# Fitting a minibinder to a KOW domain-containing protein

A tryptophan sits on a strand of our target, a KOW domain-containing protein, offering its broad ring to a partner. A 90-residue helical minibinder starts out covering it and the neighboring strands, mainly with helices 2 and 4.

Target sequence: MNKLEYIPGDIVKIEYGKATGKIGFVTITFLRRKGCYSLVVFIGKGFQGSSKDDWIQTYNDEVSPIPLTTEILEKNGWVKEVMSRGVKNSHWVYTKPDIEEYGYFPIYIEKGIGDEFDVYPFTDNHDCKQIAYIKYVHQLQHILFGLGLNSEMEV

Starting binder: GIEAVIRALRMLREAFKDQPELKEAFQYMLEYVERHGASEDFSSAFRNNPEWRLIHRSLKMLLRILKYLGFDEDLIRAIEDAIRAFEEAQ

Backbone model:
């Protein structure tokens, strides 16, 4: 019995039924009963029309996440920069300019080993702990949504 | 208040009446809101019930998609009013 993983706005891949393999946005999530969450996924991303086949009713445990990649970050406006944390601690990070103000989003992202990304607060305080280790697009979307930022993404 | 949410859900149910999966989802959400809205005030229901937060988020995502797809203005305004009611209750 899986806990709720996906919420409205999350990008997921359908794993069962006639729409298997399609990628879309969760539009509706609701609890039918304890441990049973229904999802309605809109798969018409990138199309102008609306049809009955664009809306897929499925379940929280019948979809899969999309792996986060540096290519996806860059596609969504994240910029690779060098950040120094002292004389010998320079490394590559991903930052996102704040279009409405000359500044940055309140987080930056560091590519970890393997398939992980580390999310940090973007602050002058060098002792700040990381916010999260993430692997998937929807996990980044959750962080952005929780911070009150635009969590819309493309993959 | 809650009446804006109920109206938006009813309009959504009607707008998608020929798509059973969506009609059933909106009907389920409407019954949930009507049941729990009768027993608690809106702000208390929102804080105490994660399903209220899911309805709020569902309406926000639907608004973006339906505006993009050019759905009827009356439906769009009803959804906007419902979202505003949630945000005012926080």
């Amino acid at each position: 019995m899986n806990k709720l993983e996906y919420i409205p706005g999350d990008i997921v891949k359908i794993e069962y039924g006639k729409a298997t393999g399609k990628i879309g946005f969760v539009t509706i999530t609701f609890l039918r009963r304890k441990g049973c969450y229904s999802l309605v996924v809109f798969i018409g991303k990138g199309f102008q029309g609306s049809s009955k086949d664009d809306w897929i009713q499925t379940y929280n445990d019948e979809v899969s996440p999309i792996p986060l990649t540096t290519e996806i970050l860059e596609k969504n406006g994240w910029v690779k920069e060098v950040m120094s944390r002292g004389v010998k601690n320079s490394h590559w990070v991903y930052t996102k300019p704040d279009i409405e103000e000359y500044g940055y989003f309140p987080i930056y992202i560091e590519k970890g080993i393997g398939d992980e990304f580390d999310v940090y607060p973007f602050t002058d305080n060098h002792d700040c702990k990381q916010i999260a280790y993430i692997k998937y697009v929807h996990q980044l979307q959750h962080i952005l949504f929780g911070l009150g930022l635009n969590s819309e993404m493309e993959v | 208040g809650i009446e804006a949410v109920i109206r938006a859900l009813r309009m959504l149910r009607e707008a998608f009446k020929d798509q059973p999966e969506l009609k059933e989802a909106f009907q389920y959400m409407l019954e949930y809101v009507e049941r729990h809205g009768a027993s608690e005030d809106f702000s208390s229901a929102f804080r105490n019930n994660p399903e209220w937060r899911l309805i709020h988020r569902s309406l926000k995502m639907l608004l973006r998609i339906l505006k993009y797809l050019g759905f009827d203005e009356d439906l769009i305004r009803a959804i906007e009013d419902a979202i505003r009611a949630f945000e005012e209750a926080q």

Structures and outcomes here are computed, not measured: each change's effect is inferred from how a model rates the predicted interface. A script picks the substitutions, and each candidate is built on and compared with the running best, initially the starting binder.

## 1. What do Q19→D, L22→R, M61→V and L62→I do?

Binder Q19 touches target K52, and L22 touches target V40 and the tryptophan, W55. On helix 4, M61 meets target G9 and T27, while L62 meets target I28 and W55.

Predicted binding stays about the same, so the start is retained. D19 has no steady contact, R22 keeps W55, V61 meets target P8, F25 and T27, and I62 keeps both partners. Losses and gains may cancel.

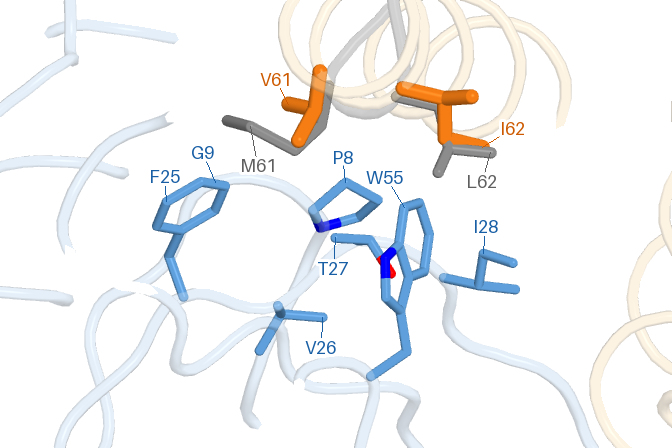
M61→V and L62→I, with old side chains gray, new ones orange, and target residues, including P8, T27 and W55, blue. Throughout, dashed lines are the polar contacts of just the one model drawn; the text follows the consensus of the predictions, so the two can differ.

## 2. How about Q19→D, D41→E, I65→F and E73→D?

Binder Q19 rests on target K52, and I65 on target T27, F42 and W55; binder D41 and E73 have no steady partners.

This candidate is predicted to bind worse, and the model cannot place it reliably. A ring at 65 may be too bulky.

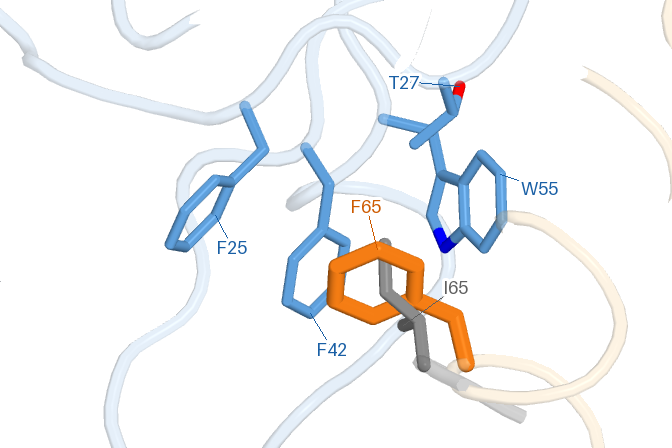
I65→F beside target F25, T27, F42 and W55.

## 3. What follows from R64→P and L66→K?

On helix 4, R64 forms a salt bridge with target E152, and L66 leans on target W55.

By the model, binding becomes less likely, with no dependable arrangement. Proline removes the charge and probably distorts the helix, while lysine puts a charge at a greasy contact.

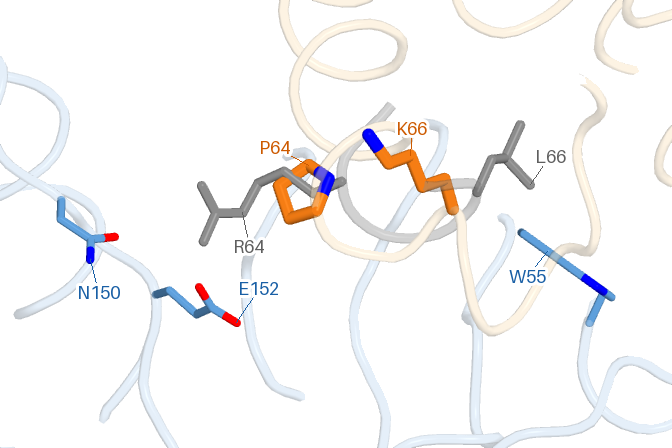
R64→P and L66→K, overlaid on the earlier pose, near target W55 and E152.

## 4. Where do L22→G and M61→F lead?

Binder L22 covers target V40 and W55, while M61 lies against target G9 and T27.

The pair is predicted to bind worse, and its placement is uncertain. Glycine may loosen helix 2, and phenylalanine may crowd the target's backbone.

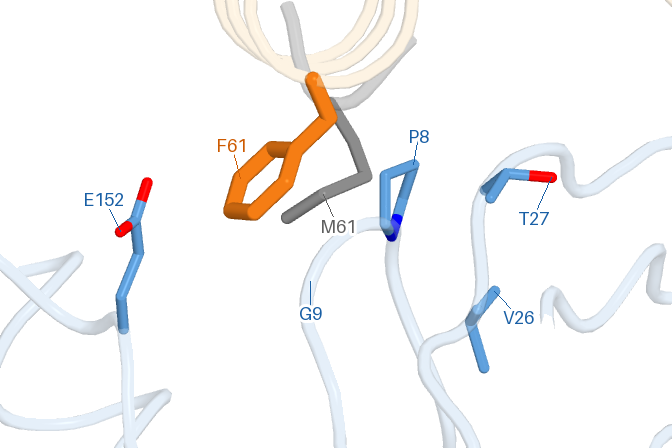
M61→F near target P8, G9 and T27.

## 5. How do E51→I and I65→W fare?

Binder E51 touches target L31; farther along helix 4, I65 meets target T27, F42 and W55.

The model makes this candidate less likely to bind and finds no convincing fit. Crowding at 65 is again plausible, though losing the polar group at 51 could contribute.

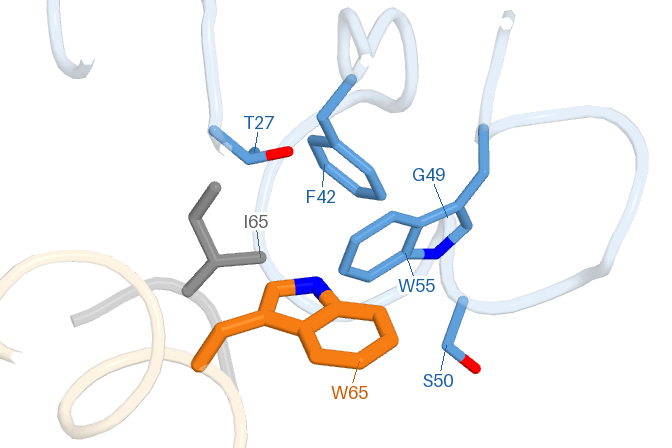
I65→W among target T27, F42 and W55.

## 6. What comes of D18→N, E21→L, R57→Q and L62→Y?

Binder D18 has no steady partner, but E21 touches target Q57, R57 spans target I7, P8 and F145, and L62 meets target I28 and W55.

Predicted binding is worse, with no trustworthy complex to inspect. Shortening R57 or burying tyrosine's hydroxyl could be responsible.

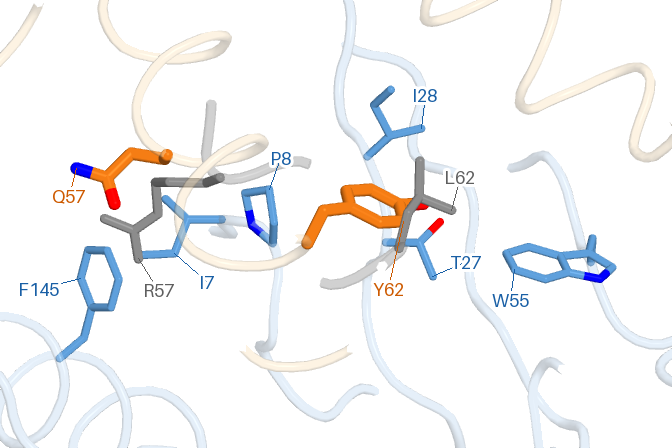
R57→Q and L62→Y with target P8, I28, W55 and F145.

## 7. What happens with E21→S and L22→Y?

These helix 2 neighbors face the target's strands, E21 at Q57 and L22 at V40 and W55.

The result is less likely to bind, by the model, and its orientation is unresolved. Serine may fall short, or tyrosine may need too much room.

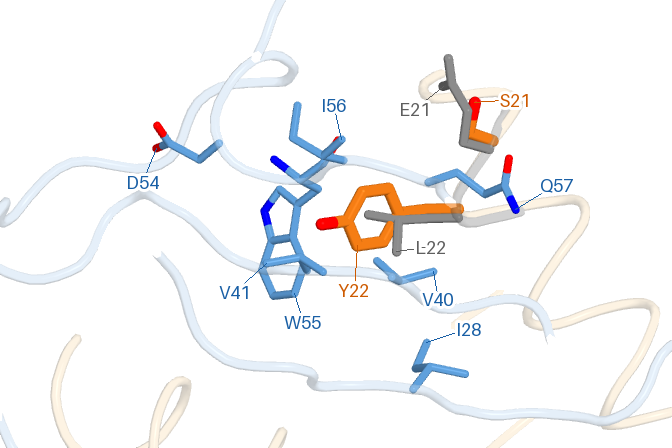
E21→S and L22→Y, overlaid on the earlier pose, near target V40, W55 and Q57.

## 8. How do A25→V and L54→W compare?

Binder A25 sits against target F30, and L54 against target L4, I7 and T29.

The model predicts worse binding and offers no reliable placement. Both substitutions add bulk, perhaps where the fit is already close.

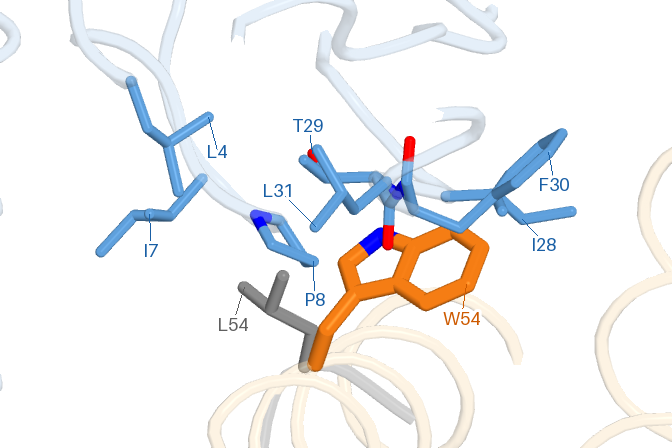
L54→W, overlaid on the earlier pose, beside target L4, I7 and T29.

## 9. What about Y28→L, S58→T, M61→A and R64→L?

Binder Y28 touches target F30 and R32, and S58 touches target I28; they hydrogen-bond to the target backbone at L31 and T29, respectively. M61 covers target G9 and T27, and R64 pairs with target E152.

This combination is predicted to bind worse, leaving its contacts uncertain. It probably surrenders too much packing and polar bonding at once.

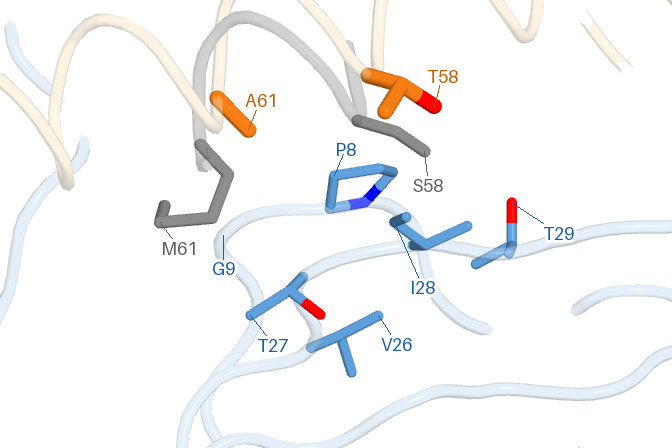
S58→T and M61→A facing target G9, T27, I28 and T29.

## 10. Where do L22→F, Y28→E, E51→F and L62→S take us?

Binder L22 and L62 share target W55, while Y28 and E51 share target L31.

Binding is less likely, by the model, which settles on no clear arrangement. Lost hydrophobic surface at binder positions 28 and 62 is one possible cause.

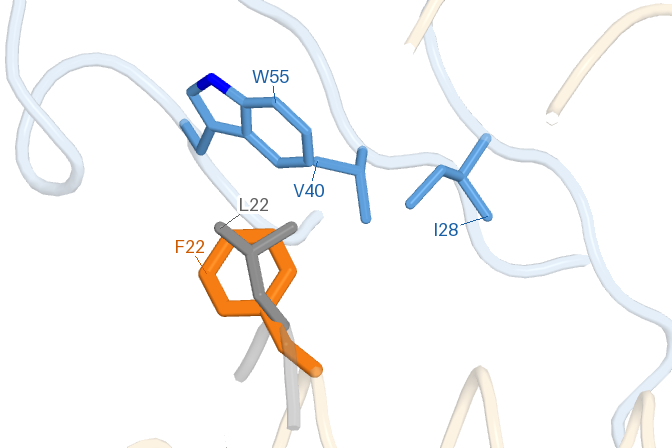
L22→F next to target I28, V40 and W55.

## 11. What do R64→K and L69→F change?

Binder R64 pairs with target E152, and L69 touches target F42.

The candidate is about as likely to bind, by the model, so the start remains the running best. K64 preserves the salt bridge, suggesting either positive residue serves. F69 adds target G49 and S50 without evident benefit.

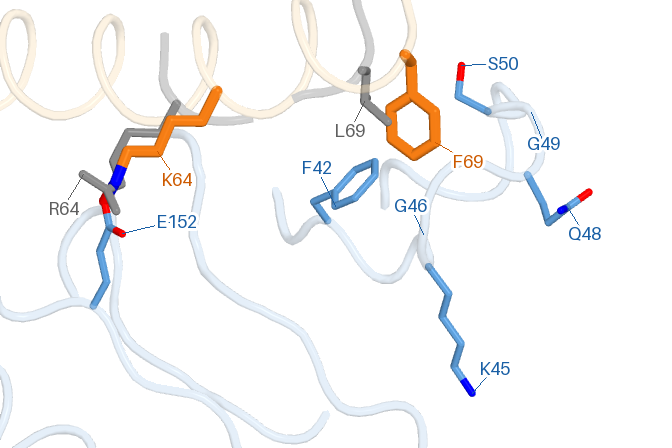
R64→K and L69→F with target F42, G49, S50 and E152.

## 12. How do Q19→F and M61→I play out?

From a binder loop, Q19 touches target K52; on helix 4, M61 meets target G9 and T27.

This candidate is predicted to bind far better and becomes the running best. F19 reaches target S51, K52 and W55, I61 adds target P8, and binder L69 picks up target G49. The ring probably extends the hydrophobic cover over W55, while compact isoleucine may fit snugly beside P8. Neither can take sole credit.

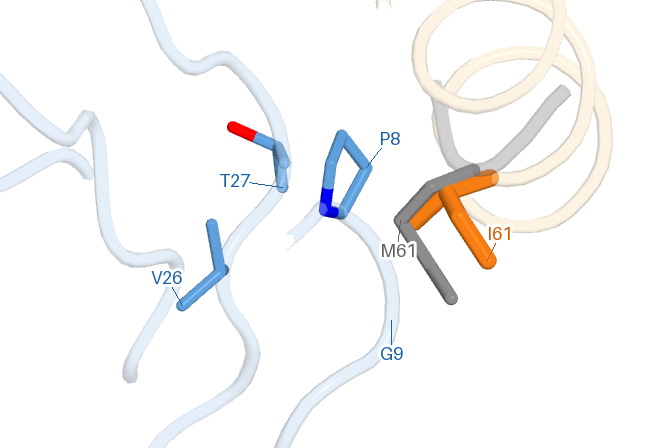
M61→I against target P8, G9 and T27.

## 13. What results from M29→L, A45→L, L62→F and L69→Q?

Binder M29 touches target I28, L62 touches target I28 and W55, and L69 touches target F42, G49 and S50. A45, on helix 3, has no steady partner.

Predicted binding is far better, and all four substitutions carry forward. F62 meets target T27, I28 and F47, while Q69 hydrogen-bonds to the target backbone at F47 and Q48. L29 only grazes target I28 and F30, and L45 still lacks a partner.

Binder I65 trades target F42 and W55 for F25 and F47, and binder F16 also leaves W55. Engaging the F47 loop plausibly explains the gain.

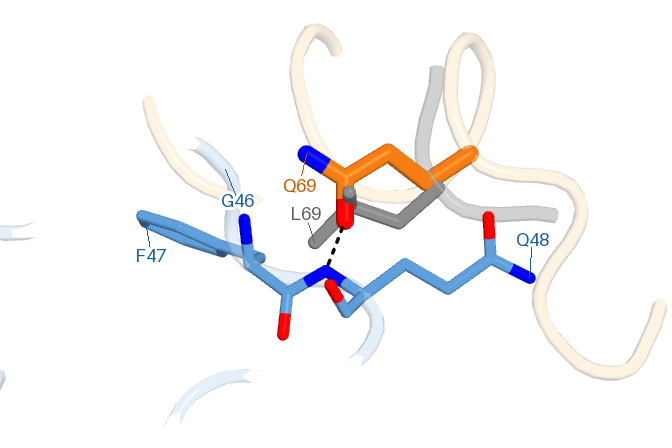
L69→Q near target G46, F47 and Q48, with the old binder overlaid on the new pose.

## 14. What is the effect of L22→P and E51→Q?

In the running best, L22 touches target W55 and E51 touches target L31.

The pair is more likely to bind, by the model, and both are kept. P22 holds W55, while Q51 meets target F30 and hydrogen-bonds to the target backbone at T29 and L31. Binder F16 gains target F47 and W55, though binder E24 loses its salt bridge to target R32.

Unlike glutamate, glutamine can both donate and accept hydrogen bonds, which may suit an exposed strand. Proline is probably tolerated because it sits early in its helix.

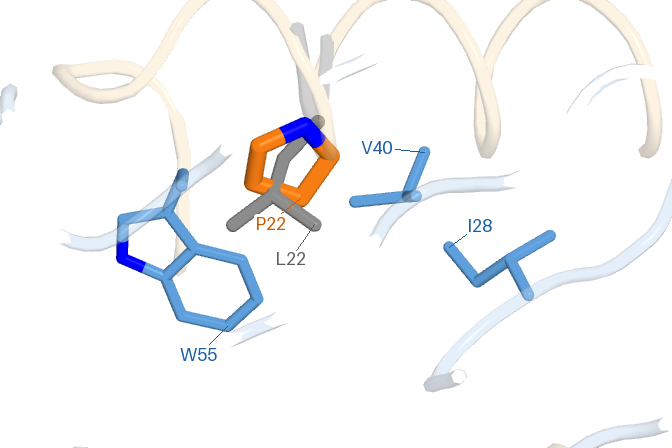
L22→P beside target I28, V40 and W55.

## 15. How do F26→M and I61→Y turn out?

Binder F26 rests on target I28, and I61 on target P8 and G9.

The candidate is predicted to bind worse and is set aside. M26 keeps I28 and Y61 adds target F25, but binder Q51 loses its bond to target T29, and binder Y28 and L54 lose target R32 and I7, respectively. Despite some new contacts elsewhere, the larger ring may nudge the binder out of position.

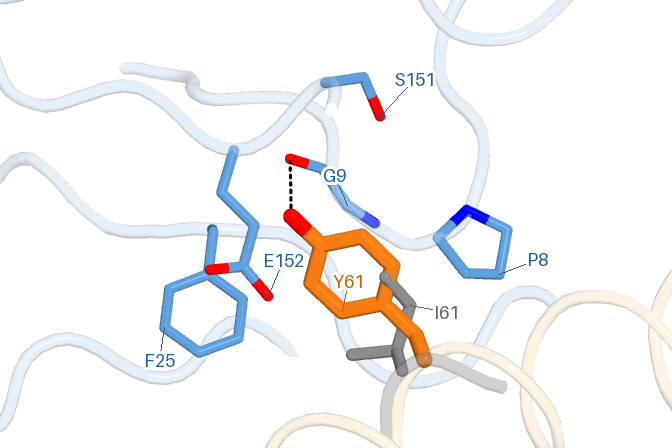
I61→Y near target P8, G9 and F25.

## What does this target want?

Candidate 14 is the overall best, predicted to bind far better than the start. It carries Q19→F, L22→P, M29→L, A45→L, E51→Q, M61→I, L62→F and L69→Q.

Final binder: GIEAVIRALRMLREAFKDFPEPKEAFQYLLEYVERHGASEDFSSLFRNNPQWRLIHRSLKIFLRILKYQGFDEDLIRAIEDAIRAFEEAQ

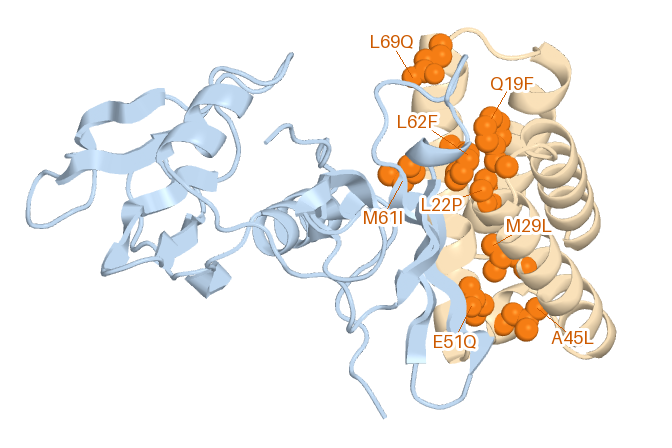
The final complex, with the target pale blue, the binder pale orange and side chains that differ from the start as orange spheres.

Substitutions always came in groups, so individual preferences are inferences. The predictions favor phenylalanine at binder position 19 over target W55, another at 62 against target I28 and F47, and isoleucine at 61 beside target P8 and G9. Around these, they favor glutamines at 51 and 69 that bond to the target backbone, a positive charge at 64 facing target E152, and retaining binder Y28, R57 and S58, which also make backbone hydrogen bonds.

They disfavor candidates with aromatic rings at binder positions 22, 54, 61 or 65, hydroxyl groups at 62, or proline within helix 4. In these models, a large ring suits only particular spots, and elsewhere a compact side chain or a well-placed amide tends to fare better.